User: The target is the YhcH/YjgK/YiaL family protein from Aeromonas sp. RU39B.

Target sequence: MVIGYLDDIESSLLPTRLQALLADDFFSHQHLLSLADGKYEVHQDQVFVLISSPSTKAGDECRSEFHEHYIDIQILLSGEEMIGCGPLVATEHGVTPTHPDLFFTDEPALTQHLSLRAGMFASFYPRELHRPLCQVNAPMPIKKAVVKIHRQWLAAADHQL

Starting nanobody, numbered sequentially: QVQLQESGGGLVQPGGSLRLSCAASGRIESNYDMSWFRQAPGKEREFVATALWSGLFTFYADSVQGRFTVSRDNAKNTVYLQMNSLKPEDTAVYYCAILKFFSADGEAEYWGQGTQVTVSS

A model of the two together, with the target as the first chain:
């Protein structure tokens, strides 16, 4: 898990290839905020961006989730959001996915929270538990981008050093 | 508006094979997922398999992993489900779906009518 600001990617501890990805003008806070909700390809289904305008809700109405194949970079574009977090990884075996690369689990319980402001991001690697869309004070509309990076795309870059 | 049409369901003996097809028609975006779900009588609808839009990345429920293969032909806007080593517990109505987003909610935007698969001796 890495936390940072879109305005200062170079100060982040993200892997170099992810820093280079996010440095593109496409990922500027202003540009992402201007996009209609939907799915945007960067490298087909290896790297893509989901833009959405959900509402936050009470933390006990939010579900803890993890992925097995994709890295999430969750970017808050407007509003305020809490994300439940670790550093905890899913330890349960045999969890059945409800949807492609989406797994929900209550084990282990998350006891930490990230308070995101607009322009902030948090990264979640495969099997890192996170509970997004938690309200800070009250339910409110937000706009967010979730950058999905297939772990094989990142691993291929590591072999080219 | 997108329409989904499943075909290839039927009656098969345990250990047998079937191949399901789902053709998509209408206004189709180039970057949609195509998924299979199933629903047995008295049970909730459950995820089976997905092919992402390149066709290179596939996802499976644990119960079908190694027995089922999802694939797609983007030129025909068609997804396939090859079902091998069929078991009585695979008996269900199989639905084709296009998921709205690769999101936590995972809601389908479009559903097909379903095709019945029955595994019985």
């Amino acid at each position: 898990m890495v936390i940072g600001y879109l305005d200062d990617i170079e100060s982040s501890l993200l892997p170099t290839r992810l820093q280079a990805l996010l440095a593109d003008d496409f990922f500027s806070h202003q540009h992402l905020l201007s996009l209609a909700d939907g799915k945007y390809e960067v490298h087909q289904d290896q790297v893509f961006v989901l833009i959405s305008s959900p509402s936050t809700k009470a933390g006990d109405e939010c579900r803890s989730e993890f992925h097995e194949h994709y890295i999430d970079i969750q970017i808050l574009l407007s509003g305020e959001e809490m994300i439940g977090c670790g550093p905890l990884v899913a330890t349960e075996h045999g969890v059945t996915p409800t949807h492609p690369d989406l797994f929900f689990t209550d084990e282990p319980a998350l006891t930490q929270h990230l308070s995101l402001r607009a322009g902030m991001f948090a990264s979640f690697y495969p099997r890192e538990l996170h509970r997004p869309l938690c309200q800070v004070n009250a339910p409110m509309p937000i706009k967010k981008a979730v950058v999905k990076i297939h772990r094989q795309w990142l691993a291929a870059a590591d072999h080219q050093l | 508006q997108v329409q989904l049409q499943e075909s290839g369901g039927g009656l098969v003996q345990p250990g047998g094979s079937l191949r399901l097809s789902c053709a998509a028609s209408g206004r189709i975006e180039s970057n949609y997922d195509m998924s299979w779900f199933r629903q047995a009588p008295g049970k909730e609808r459950e995820f089976v398999a997905t092919a992402l839009w390149s066709g290179l990345f596939t996802f499976y429920a644990d119960s079908v992993q190694g027995r089922f293969t999802v694939s797609r032909d983007n030129a025909k806007n068609t997804v396939y489900l090859q079902m091998n080593s069929l078991k009585p517990e695979d008996t269900a109505v199989y639905y084709c779906a296009i998921l709205k987003f690769f999101s936590a909610d995972g809601e389908a935007e479009y559903w097909g009518q379903g095709t019945q698969v029955t595994v019985s001796s």

Advisor: All structures and effects on binding described here are computed, not measured.

User: What does A104N + D105S do in the binder's CDR3?

Advisor: Predicted binding is about the same, so the parent sequence stays. Ala104 only grazes target Leu102 and Phe104, and Asn104 is similarly loose against target Phe104 and Leu133. Ser105 loses the aspartate's faint contact with target His99. Both positions appear peripheral.

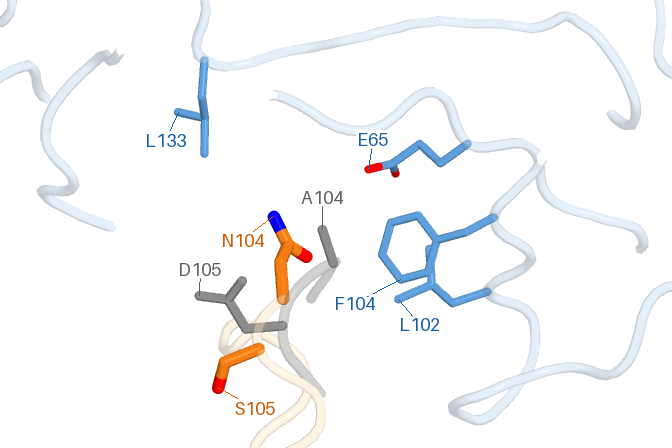
A104N + D105S, with old side chains gray, new ones orange, and target residues including Leu102, Phe104 and Leu133 blue. These views use one predicted model apiece and draw its polar contacts as dashes; only those that persist from model to model count as bonds in the text.

User: What about W53A + E107N?

Advisor: The pair is expected to hurt greatly. Trp53 in CDR2 lies against target Lys39, Glu41, Gln44, Asp45 and Phe48 and hydrogen-bonds to Glu41, while Glu107 in CDR3 merely brushes target His99. The variant has no reliable pose, but removing the broad indole ring is the likelier cause.

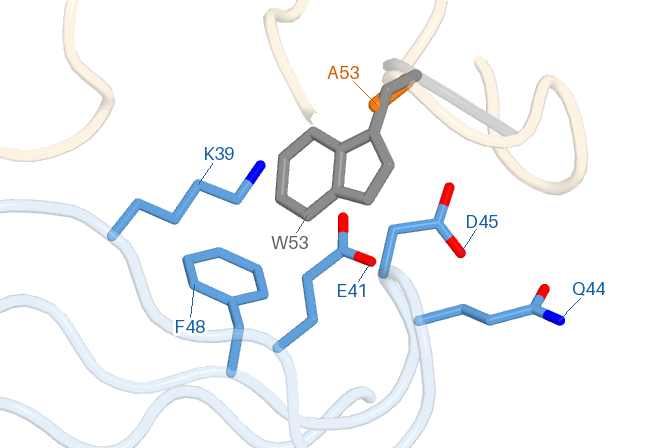
W53A beside target Lys39, Glu41, Gln44, Asp45 and Phe48.

User: And S30G + F101Y?

Advisor: By the model, this is much less likely to bind. Ser30 in CDR1 grazes target Glu41, and Phe101 in CDR3 rests on target Gly38. Glycine may loosen its loop, or the added hydroxyl may fit poorly, but the pose is too uncertain to tell.

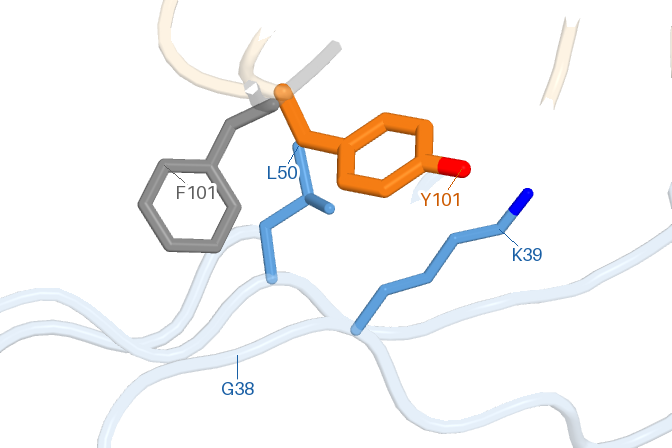
F101Y near target Gly38, Lys39 and Leu50.

User: How does S54T + F102W fare?

Advisor: The modelled interface holds level, and neither substitution is kept. In CDR2, Thr54 preserves serine's hydroxyl and its hydrogen bonds to target Asp45. In CDR3, Trp102 retains phenylalanine's contacts with target Phe48, Leu50 and Pro100 and adds Tyr70, Asp101 and Lys148, yet the wider reach brings no net gain.

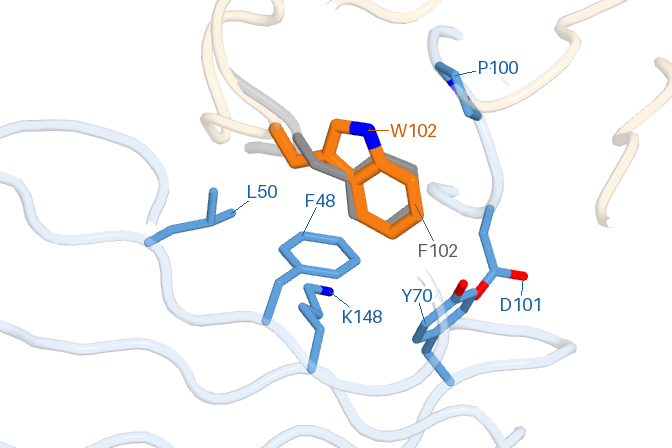
F102W among target Phe48, Leu50, Tyr70, Pro100, Asp101 and Lys148.

User: What happens with F57N + D105N?

Advisor: The modelled interface deteriorates. Phe57 in CDR2 sits against target Asp45, Gln46 and His150, and the variant cannot be placed confidently. Since position 105 tolerates serine in the first round, exchanging the ring at 57 for a small polar amide is the stronger suspect.

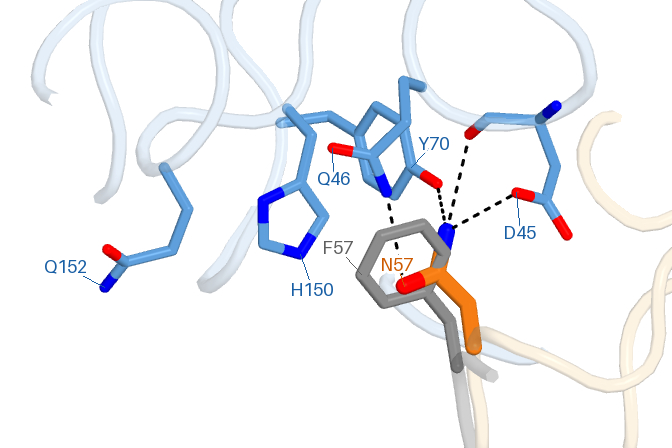
F57N near target Asp45, Gln46, Tyr70 and His150.

User: And L99I + S103R, both in CDR3?

Advisor: These are expected to hurt. Leu99 contacts target Pro100, whereas Ile99 meets His99 instead. Position 103 trades a light touch on target Leu102 for one on His99, and binder Phe102 leaves target Leu50. The loop may sit less well, though neither substitution is isolated.

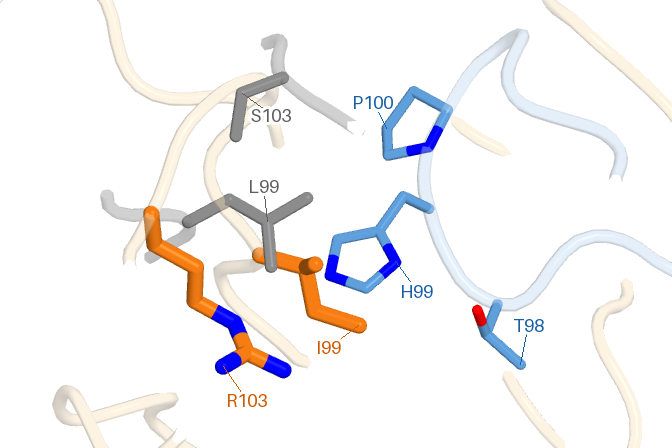
L99I + S103R beside target Thr98, His99 and Pro100.

User: What does N31K + F57Y give?

Advisor: Binding becomes far less likely, by the model, and no dependable pose emerges. Asn31 in CDR1 hydrogen-bonds to target Glu41 and, through its backbone, to Lys39. A lysine there might be repelled by target Lys39, or the hydroxyl of Tyr57 might crowd the surface around target Gln46 and His150.

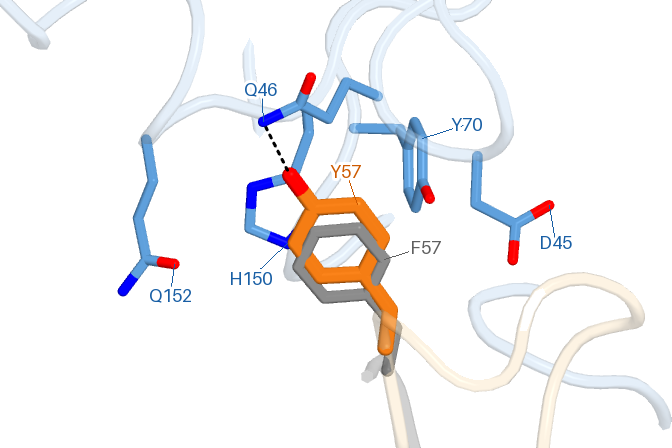
F57Y near target Asp45, Gln46, Tyr70 and His150.

User: How about L52M + F101L?

Advisor: The modelled interface improves, and this becomes the parent sequence. Met52 in CDR2 keeps leucine's contacts with target Asp45 and Tyr70 and also reaches Phe48. Leu101 touches target Lys39 and Leu50 as well as Gly38. Flexible aliphatic chains may fit this partly hydrophobic surface better, though the credit is shared.

Elsewhere, binder Lys100 replaces Gly106 in making a backbone hydrogen bond to target His99, binder Phe102 shifts from target Leu50 to Gly38 and Ser52, and binder Asp33 loses its salt bridge to target Lys39.

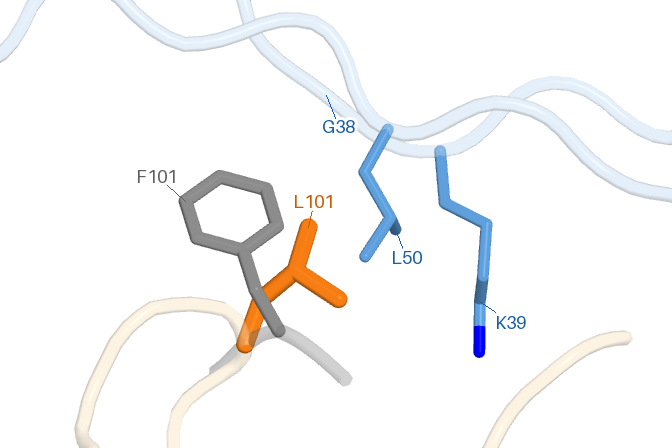
F101L beside target Gly38, Lys39 and Leu50.

User: What follows from N31T + F57I?

Advisor: The pair is expected to help and is carried forward. Thr31 keeps the backbone hydrogen bond to target Lys39 but gives up the bond to Glu41. Ile57 retains the ring's partners, adding target Tyr70 and a backbone hydrogen bond to Asp45. Binder Ser54 also engages Asp45 more closely, and the Asp33 salt bridge returns. A compact hydrophobe at 57 may let CDR2 settle in.

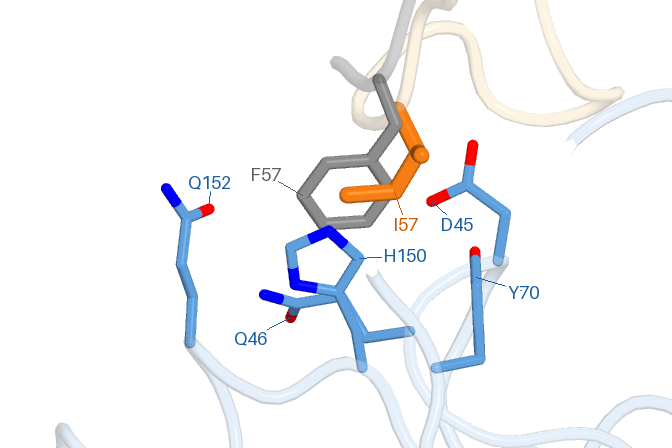
F57I near target Asp45, Gln46, Tyr70 and His150.

User: And S54N + F102W?

Advisor: The modelled interface deteriorates sharply. Asn54 touches target Gln44 and Asp45 but loses serine's hydrogen bonds to Asp45. Trp102 adds target Gly38 and Ile51 to the Ser52 contact. Because F102W is tolerated alongside Thr54, the lost bonds are the likelier cause, although that round has a different parent sequence.

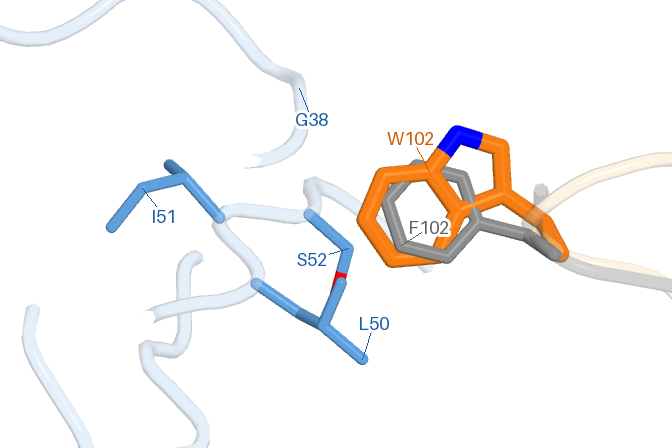
F102W beside target Gly38, Leu50, Ile51 and Ser52.

User: What about F59L + L99Y?

Advisor: This is expected to hurt badly. Phe59 in CDR2 spans target His69, Tyr70, Pro100 and Asp101, while Leu59 reaches only His69. Tyr99 keeps target His99 and Pro100 and adds a hydrogen bond to the Thr98 backbone, but the Asp33 salt bridge and Ser54's added contacts disappear. Losing the ring at 59 plausibly outweighs any gain.

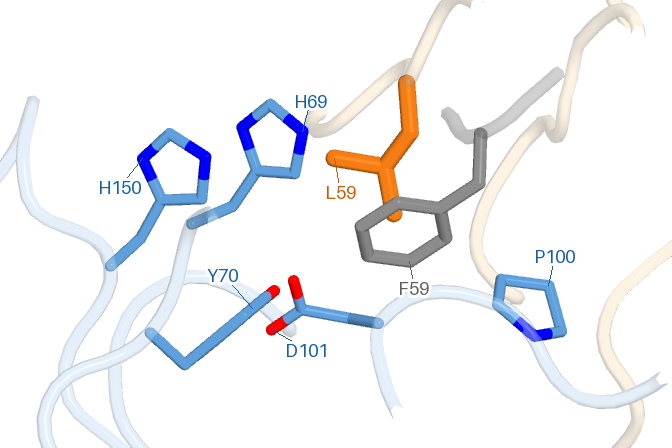
F59L among target His69, Tyr70, Pro100 and Asp101.

User: How does F59T + F102H do?

Advisor: The model makes it much less likely to bind and finds no convincing pose. Threonine is probably too small to cover Phe59's patch, while histidine puts a more polar ring where Phe102 meets target Ser52. Either could contribute.

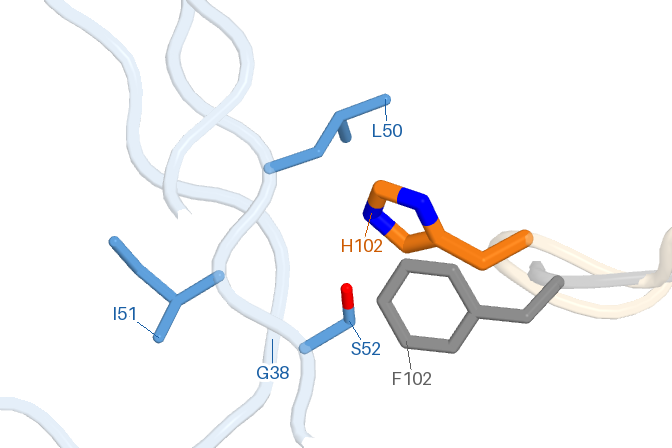
F102H beside target Gly38, Leu50, Ile51 and Ser52.

User: And L99I + L101I?

Advisor: The modelled interface deteriorates greatly. Ile99 keeps target His99 but loses Pro100, and Ile101 keeps target Lys39 but loses Gly38 and Leu50. The Asp33 salt bridge and Ser54's added contacts also go. Isoleucine branches nearer the backbone than leucine, which may distort CDR3 packing, and both rounds with L99I lose that Pro100 contact.

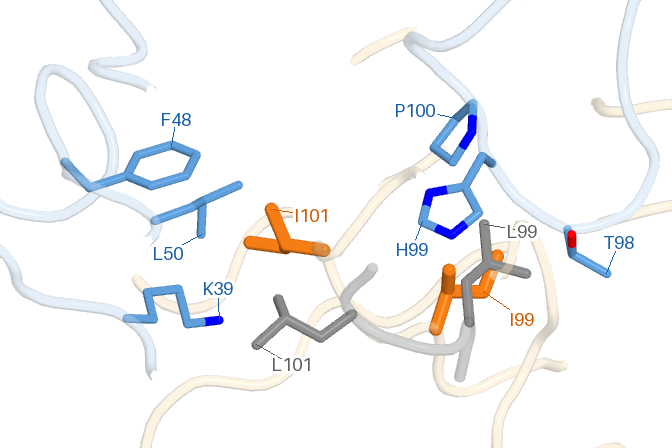
L99I + L101I near target Lys39, Leu50, His99 and Pro100, with the old binder overlaid on the new pose.

User: What does W53K + I57R do?

Advisor: It is expected to hurt severely. Two hydrophobic CDR2 residues become flexible cations, and no trustworthy pose remains. Although Trp53 touches target Glu41 and both touch Asp45, opposite charge apparently cannot replace their packing.

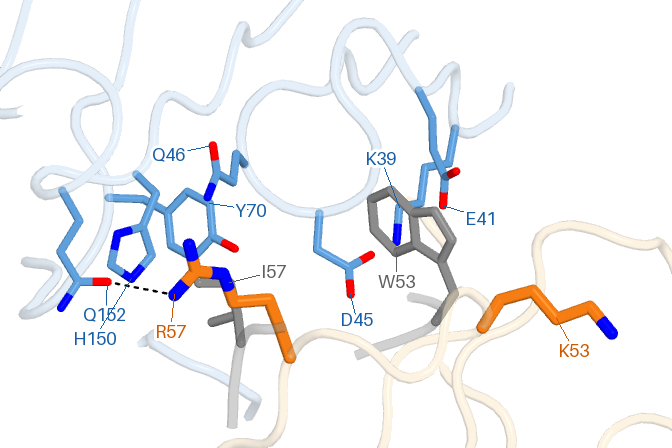
W53K + I57R near target Lys39, Glu41, Asp45, Gln46 and His150.

User: And Y32D + E107F?

Advisor: This is more likely to bind, by the model, and becomes the parent sequence. Position 32 in CDR1 has no stable target contact before or after. Glu107 has none in the preceding parent either, but Phe107 rests against target His99, which also gains a hydrogen bond from binder Glu109. Binder Thr31 picks up target Glu41, while the Asp33 salt bridge and Ser54's added contacts are lost. Aromatic packing on histidine may explain the gain, though Asp32 could act indirectly.

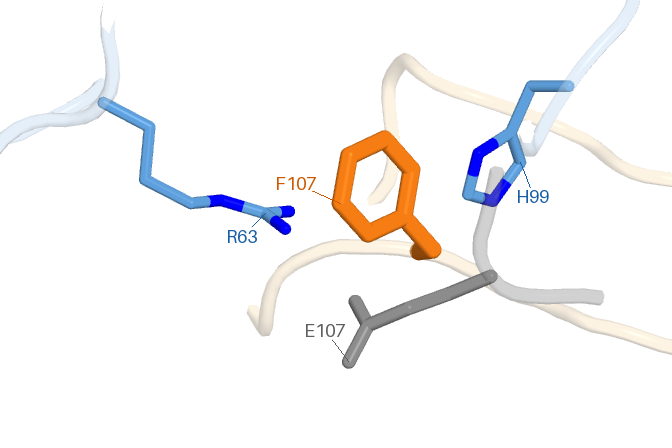
E107F near target Arg63 and His99, with the old binder overlaid on the new pose.

User: Which design is best overall, and what does this target want?

Advisor: The best carries N31T + Y32D + L52M + F57I + F101L + E107F. Its interface is confidently modelled and is predicted to be far better than the starting one.

Final sequence: QVQLQESGGGLVQPGGSLRLSCAASGRIESTDDMSWFRQAPGKEREFVATAMWSGLITFYADSVQGRFTVSRDNAKNTVYLQMNSLKPEDTAVYYCAILKLFSADGFAEYWGQGTQVTVSS

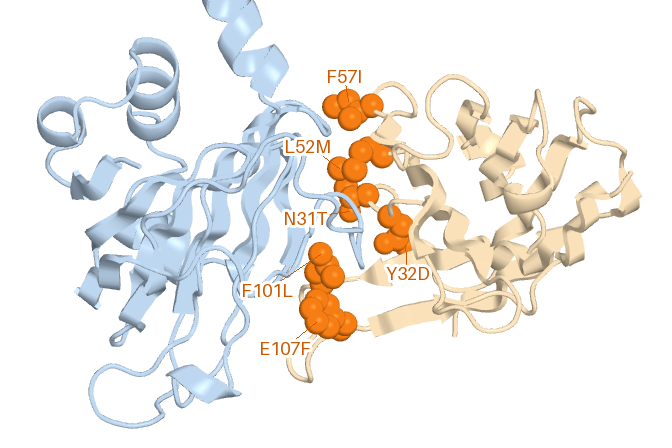
The final complex, with the target pale blue, the binder pale orange and side chains that differ from the start as orange spheres.

Substitutions come in pairs, so individual preferences are inferences. The predictions favor a largely hydrophobic CDR2: tryptophan at 53 across target Lys39, Glu41 and Phe48, methionine at 52 against Phe48 and Tyr70, a nonpolar residue such as isoleucine at 57 by Gln46 and His150, and phenylalanine at 59 between Tyr70 and Pro100. Hydrogen bonds come from a small hydroxyl residue at 54 to target Asp45 and from the backbone at 31 to target Lys39.

In CDR3, they favor leucine at 99 and 101 and phenylalanine at 107, all finally touching target His99, with an aromatic hydrophobe at 102 by target Leu50. The binder's Asp33 salt bridge appears dispensable. The predictions argue against shrinking 53 or 59, charge at 53, polar or charged groups at 57, asparagine at 54, tyrosine at 101, and isoleucine at 99 or 101.